# Minibinder variants against a PPOX class F420-dependent enzyme

The target is a PPOX class F420-dependent enzyme from Actinomycetes.

Target sequence: MTTITAEKVRSFLDEGGRTGKVGYLGLDGRPLVVPVWFARDGDRIVFNTSADSAKATAIARDPRLAMCVDEQSGRTFVQIQGSAETTAEQAEVLRVATTVAARYVGAEKAERVGGKIAGPGQLAVYLRPTRVVTSGDLSE

Starting binder sequence: GEEELIEYILEQKDDFESYEDFQIFAFAYLMMNLGGRPAPKVIKKLSKEEKKILKEVLKKFGLDQKEYEKAF

The predicted pose of the binder on its target:
Amino acid sequence: MTTITAEKVRSFLDEGGRTGKVGYLGLDGRPLVVPVWFARDGDRIVFNTSADSAKATAIARDPRLAMCVDEQSGRTFVQIQGSAETTAEQAEVLRVATTVAARYVGAEKAERVGGKIAGPGQLAVYLRPTRVVTSGDLSE
Amino acid sequence: GEEELIEYILEQKDDFESYEDFQIFAFAYLMMNLGGRPAPKVIKKLSKEEKKILKEVLKKFGLDQKEYEKAF
């Protein structure tokens, strides 16, 4: 069973610069996909979004999300299907924002940039994987 | 809303070690919270200097298509 903690999958997800393409349904039922900065946090994927964003509104209606992380060649990917939970708790919003920032701006800048990501009205989102599909090169 | 999001981004301009670091943050914050370019009606409410800053961010990351520039 493929998990986001399996070594090859974890290494691919943890490599900096890859965005997660988050899929959700808008209010009119249209499928929407947007890139986000994310991080792997143990067995979960974390990212931030505004409480009044389309993503947050969609999660409130139906917590199911998908995320695809891919790379330039088009041969390697991880698709994560799962359920999202959110919190507005400021300490968690900041912790997640800092964890996410470190992956993109490096450890030295993570606290400063994370603090700005954790701005007014921000949520932390926890995506709990229920199914993980990968390209063959990331299999056991 | 979108107006408040843009105001917040622009308020952070001088609190970065470099202008490029601010631009990277601004783009990331737009994608995370808006998922795209700001609506023209929001842009039209910005000051001349604010429009310039936002336009530079969008141009740096390839979101400055010609028809959209009319909003500025």

All structures and effects on binding are predicted rather than measured, and may be mistaken.

## Binder helix 2 and the loop before it

The first design makes the replacement M31L in the binder's helix 2 and ranks better than the start. Met31 rests against the target's Pro35, a strand residue, and Leu31 does the same. Since the partner is unchanged, the contacts do not explain the gain, though the shorter, less flexible leucine may settle more readily on this surface. The design becomes the current lead.

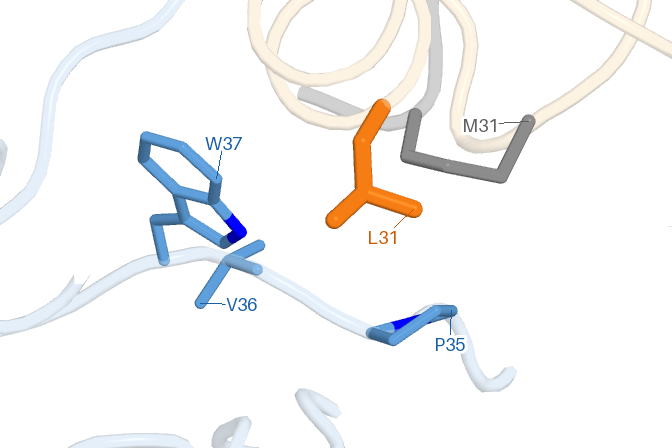
M31L is shown with the old side chain in gray, the new one in orange, and the target's Pro35, Val36 and Trp37 in blue. Dashes in these pictures mark polar contacts in a single prediction; the discussion ignores those that don't recur across predictions.

With D15S, in the loop before helix 2, the design ranks about level with the current lead. The binder's Asp15 forms salt bridges with the target's Arg112 and Lys116, lies against Lys116, and hydrogen bonds to Arg112 through its backbone. Ser15 only grazes those two residues, while the binder's Phe16 gains contact with the target's Val113. Either the salt bridges contribute little or the new packing offsets their loss. Asp15 stays.

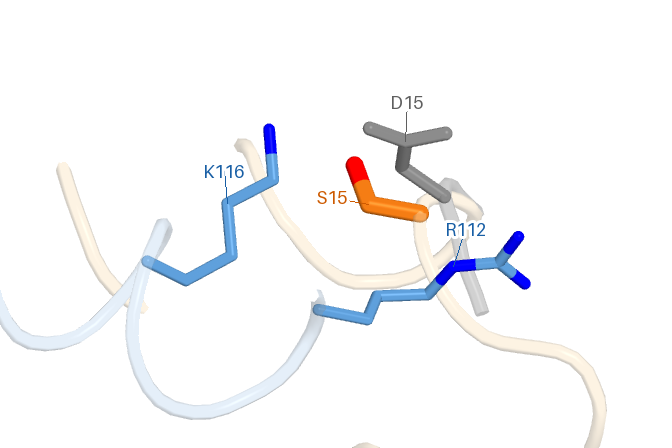
D15S is shown beside the target's Arg112 and Lys116.

L31F is inferior by the score to the current lead and is not kept. Like leucine, the binder's Phe31 sits on the target's Pro35, and its backbone adds a hydrogen bond to the target's Lys55. The extra bond does not translate into a better rank. One possible reason is that an aromatic ring is too bulky to lie comfortably against this strand.

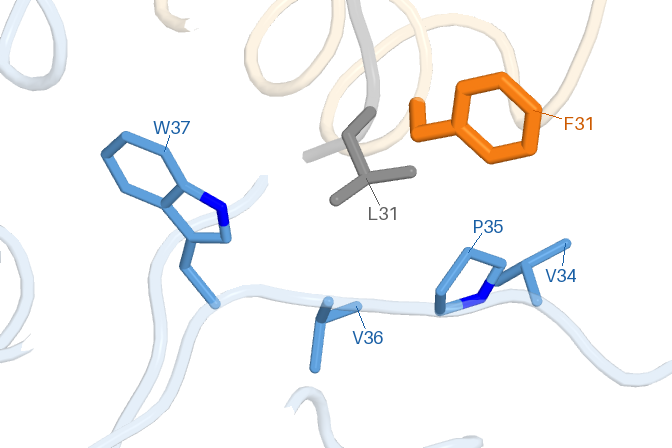
L31F is shown with target residues Val34, Pro35, Val36 and Trp37.

The design carrying F25D, also in helix 2, ranks far worse. In the current lead, Phe25 lies against Lys116 and Ile117 on a target helix; with aspartate there, the binder cannot be placed reliably on the target. A nearby lysine might seem to invite an acid, but lysine also has a long hydrocarbon stem. Together with the isoleucine, that stem probably offers a nonpolar patch that a ring can cover and a small carboxylate cannot. Phe25 is retained.

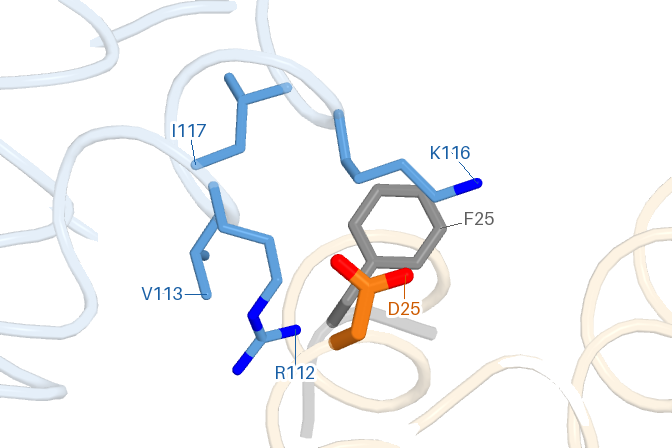
F25D is shown near the target's Arg112, Val113, Lys116 and Ile117.

Back in the loop, F16H is far inferior by the score and is set aside. The binder's Phe16 leans on the target's Arg112 and Lys116, whereas the histidine design yields no dependable complex to inspect. Histidine keeps a flat ring but is smaller and more polar, which suggests that the position needs phenylalanine's broad nonpolar face against these two long side chains.

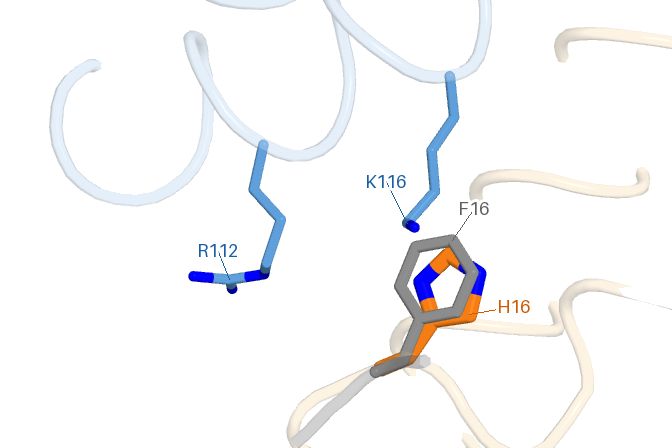
F16H is shown next to the target's Arg112 and Lys116.

## The surfaces around target Trp37 and Lys116

A28M, in helix 2, ranks far below the current lead and is dropped. The methyl group of the binder's Ala28 sits against the target's Trp37. The arrangement with Met28 is too uncertain to assign contacts. Because methionine is also nonpolar, size is the likely problem: alanine may let the helix approach the tryptophan more closely than a long side chain allows.

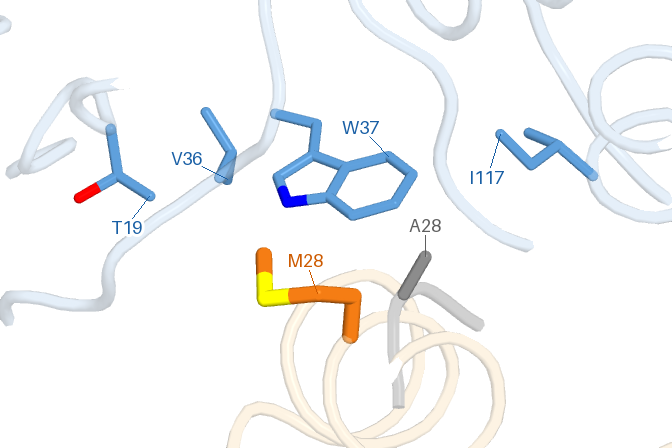
A28M is shown among target residues Thr19, Val36, Trp37 and Ile117.

The replacement L31D gives a design that ranks far worse, so Leu31 remains. Leucine's contact with the target's Pro35 gives way to a prediction with no trustworthy binding geometry. Aspartate would bring a charge to a nonpolar ring that cannot compensate for the water it must shed, a plausible cost that methionine, leucine and phenylalanine all avoid.

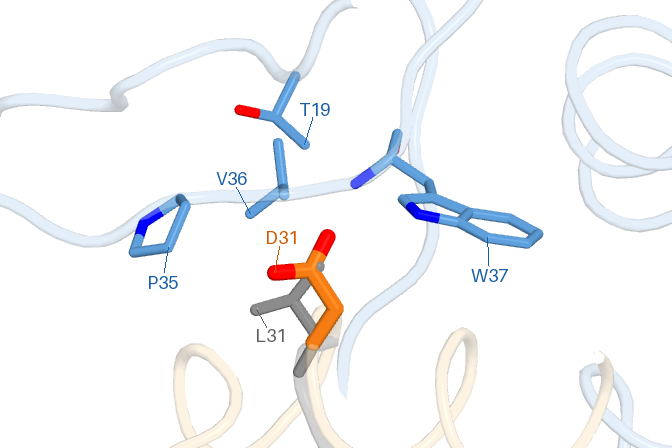
L31D is shown with the target's Thr19, Pro35, Val36 and Trp37.

By the score, A28E is far inferior to the current lead. The binder's Ala28 touches the target's Trp37, but with glutamate no well-defined complex emerges. Charge may add to the penalty, yet uncharged methionine also fares badly here. The simplest reading of both designs is that there is little room beside the tryptophan, and Ala28 is kept.

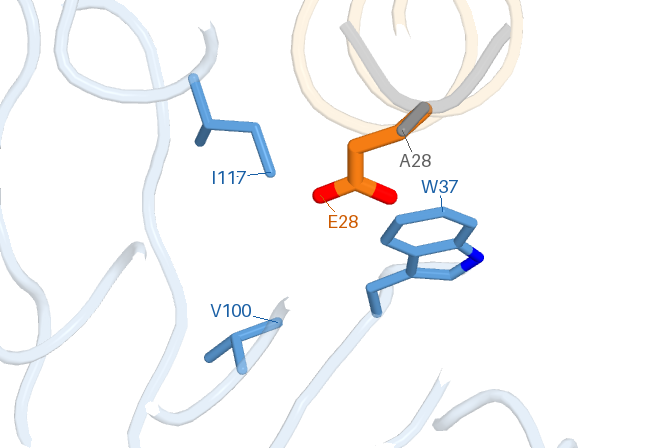
A28E is shown near the target's Trp37, Val100 and Ile117.

In helix 1, Y8F ranks far worse and is not carried forward. The binder's Tyr8 lies across the target's Lys116, Gly119 and Pro120 and hydrogen bonds to the backbone of Lys116. With Phe8, the binder's placement becomes uncertain. The replacement removes only the hydroxyl, so that hydrogen bond probably matters a great deal, perhaps by fixing the ring where the target helix runs into a loop.

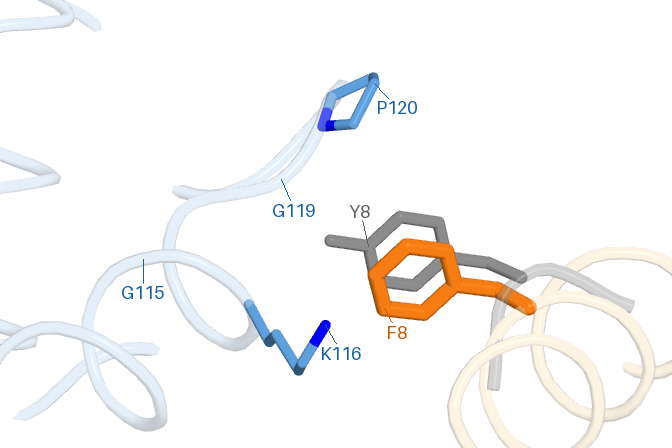
Y8F is shown beside target residues Gly115, Lys116, Gly119 and Pro120.

The D15L design is far inferior by the score, and the current lead stands. Leucine cannot form the salt bridges that the binder's Asp15 makes with the target's Arg112 and Lys116, and no reliable complex is predicted. Lost charge is an insufficient explanation, since serine gives it up without penalty. More likely, this loop position suits a small polar residue that supports the local backbone shape or stays comfortably in water.

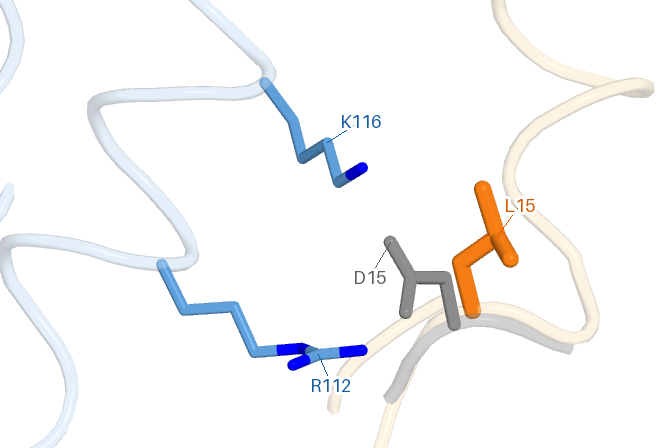
D15L is shown with the target's Arg112 and Lys116.

## Helix 2 along the target's strands

M32Q ranks far better than the current lead. The binder's Met32 contacts the target's Trp37 and Ile117, and its backbone hydrogen bonds to the target's Thr49 and Lys55. Gln32 keeps those backbone bonds and nestles against the target's Val36, Trp37 and Asn48. It also adds hydrogen bonds to the backbones of Trp37 and Asn48 and to the Asn48 side chain.

Glutamine has about the reach of methionine but ends in an amide, which appears to satisfy polar groups on the strands that methionine leaves unpaired. Elsewhere, the binder's Phe16 gains the target's Val113 and the binder's Leu31 gains Trp37, while the binder's Asp15 loses its salt bridge to the target's Arg112. The current lead is now M31L+M32Q.

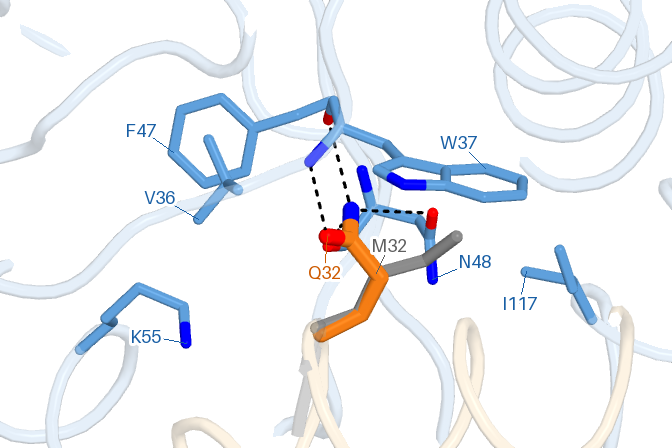
M32Q is shown among the target's Val36, Trp37, Phe47, Asn48, Lys55 and Ile117.

Adding I24R makes the design rank far worse. The binder's Ile24 only brushes the target's Trp37 and Val105, while Arg24 reaches the backbone of the target's Tyr104 with a hydrogen bond. However, the binder's Phe16 loses its packing against the target's Arg112 and Val113, and its Leu31 comes away from the target's Val36. Accommodating the long, charged side chain may shift the binder enough to weaken more useful contacts. Ile24 stays.

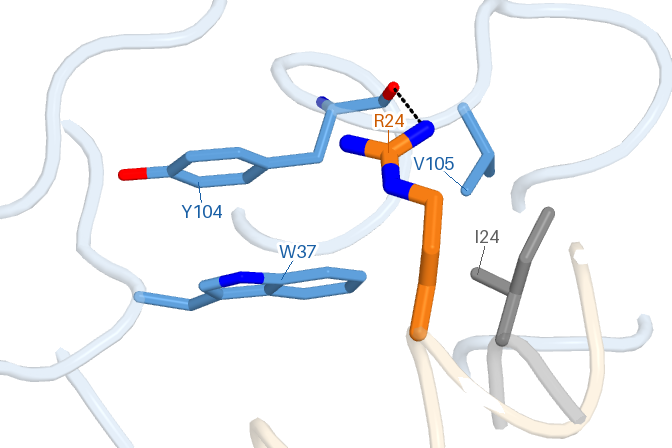
I24R is shown near the target's Trp37, Tyr104 and Val105.

F27Y leaves the ranking essentially unchanged and is not adopted. In this comparison, both phenylalanine and tyrosine at binder position 27 make only glancing contact with the target's Trp37. The added hydroxyl finds no target partner, consistent with a position at the rim of the interface where there is space to spare.

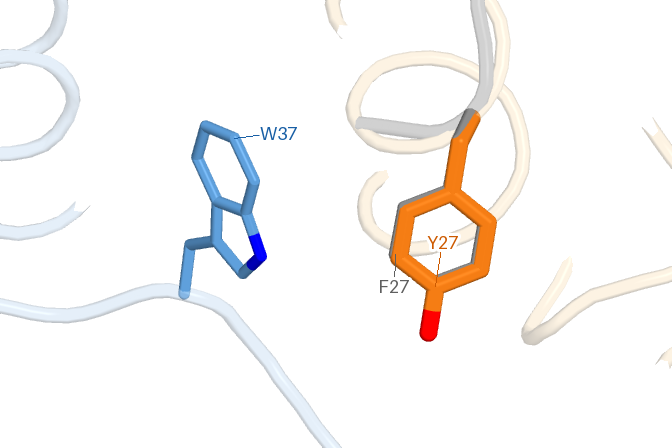
F27Y is shown beside the target's Trp37.

## The binder's loops

On the M31L+M32Q background, D15S is neither superior nor inferior by the score. The binder's Asp15 here has a backbone hydrogen bond to the target's Arg112, plus packing and a salt bridge with the target's Lys116. Ser15 hardly reaches either, and the binder's Tyr29 stops packing against the target's Gln122. These contacts seem dispensable, but the replacement brings no advantage and is left out.

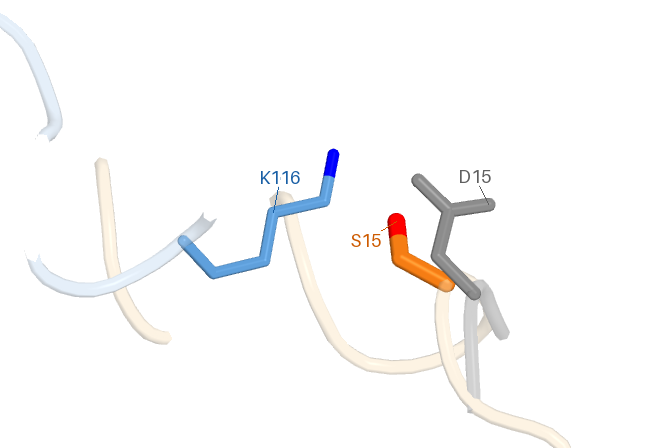
D15S is shown next to the target's Lys116.

D64Y, in a loop toward the binder's C-terminus, is superior by the score. Neither Asp64 nor Tyr64 makes a persistent contact with the target. Elsewhere, the binder's Leu5 comes to rest on the target's Ser50, and its Tyr29 loses packing with the target's Gln122. The contacts give no direct explanation, though an effect on the binder's own fold or positioning is possible. The current lead becomes M31L+M32Q+D64Y.

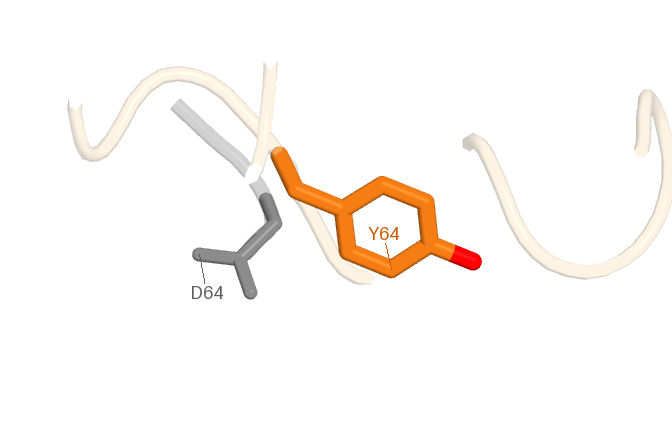
D64Y is shown on the binder, with no target residue close enough to be drawn.

With Tyr64 in place, D15S ranks about the same as the current lead. The binder's Ser15 preserves the backbone hydrogen bond to the target's Arg112 but gives up aspartate's packing and salt bridge with the target's Lys116. The binder's Gln12 also stops packing against that lysine. This supports the inference that position 15 does not need a negative charge. The current lead keeps Asp15.

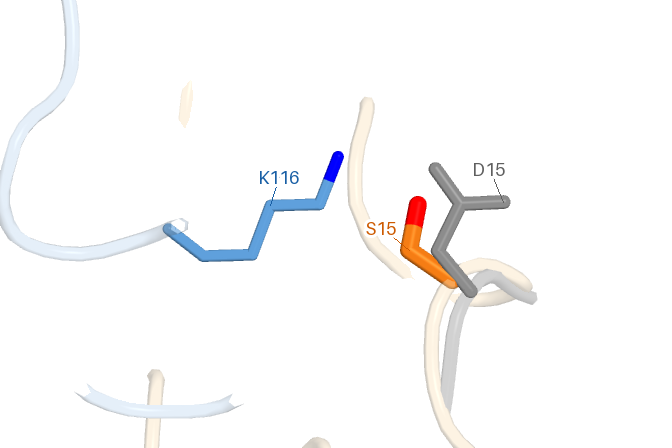
D15S is shown with target residue Lys116.

## The strand patch at target Pro35

L31Q produces no appreciable change in rank, and Leu31 is retained. In the current lead, that leucine spans the target's Pro35, Val36 and Trp37; glutamine holds on to Pro35 and Val36 only. Its methylene groups may supply enough packing while the neutral amide stays in water. The contrast with aspartate suggests that polarity is easier to accept here than negative charge, although aspartate was tested on an earlier background.

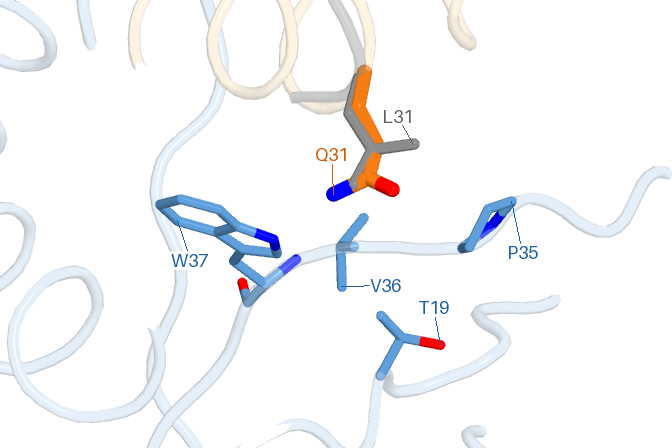
L31Q is shown near the target's Thr19, Pro35, Val36 and Trp37.

The L31I design is on a par with the current lead by the score and does not displace it. The binder's Ile31 keeps leucine's contacts with the target's Pro35 and Val36 and lacks the one with Trp37. As with glutamine, reaching the tryptophan from this position appears optional.

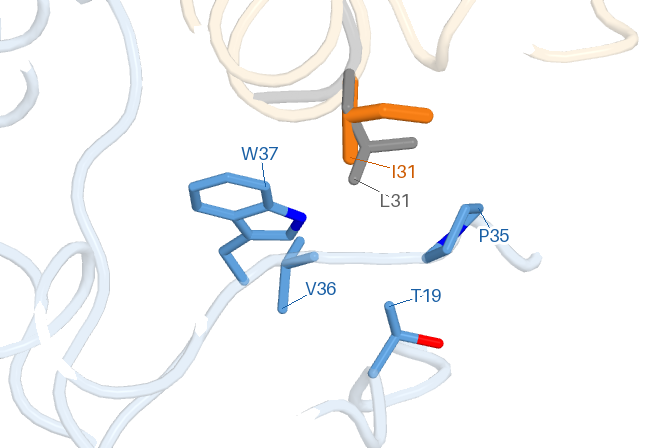
L31I is shown beside the target's Thr19, Pro35, Val36 and Trp37.

## The interface as a whole

The best design overall is M31L+M32Q+D64Y, which ranks far better than the start and has a confidently predicted interface.

Its sequence is: GEEELIEYILEQKDDFESYEDFQIFAFAYLLQNLGGRPAPKVIKKLSKEEKKILKEVLKKFGLYQKEYEKAF

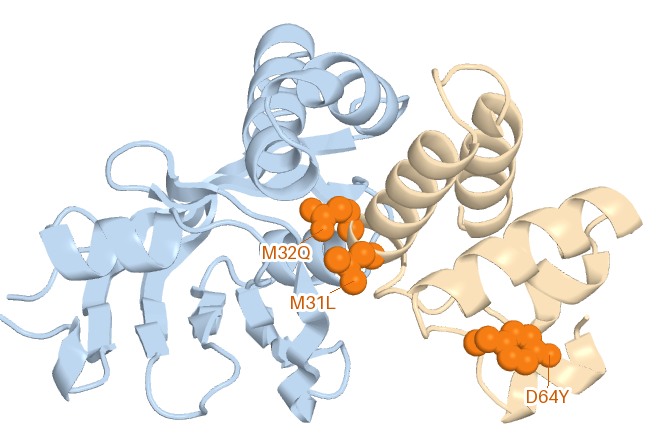
The whole final complex is shown with the target in pale blue, the binder in pale orange, and the side chains that differ from the start as orange spheres.

The predictions favor a binder that engages both the target's strands around Trp37 and Asn48 and its helix around Lys116. On the strands, the clearest preference is for glutamine at binder position 32, whose amide can pair with backbone and side-chain groups. Binder position 28 favors a side chain as small as alanine against Trp37. Position 31 favors a medium-sized, uncharged residue over the target's Pro35: leucine ranks above methionine and phenylalanine, and isoleucine and glutamine match it on the final background.

On the target's helix, the predictions favor the binder's aromatic residues: Tyr8 with its hydroxyl, Phe16 and Phe25, all gathered around Lys116. Binder position 15 accepts aspartate or serine, so a small polar side chain seems more important than a salt bridge. Position 27 accepts phenylalanine or tyrosine, and tyrosine is favored over aspartate at position 64 for reasons that remain unclear. The modelled interface also pairs binder Gln12 with target Lys116, binder Asp21 with target Lys109, and binder Tyr29 and Asn33 with target Gln122, but no replacement tests those positions.

To preserve predicted binding, avoid long side chains at binder position 28, aspartate at 25 or 31, histidine at 16, leucine at 15, arginine at 24, and removal of the Tyr8 hydroxyl. The predictions reward added hydrogen bonds at position 32, where the surrounding packing holds, and do not reward one at position 24, where packing elsewhere is lost.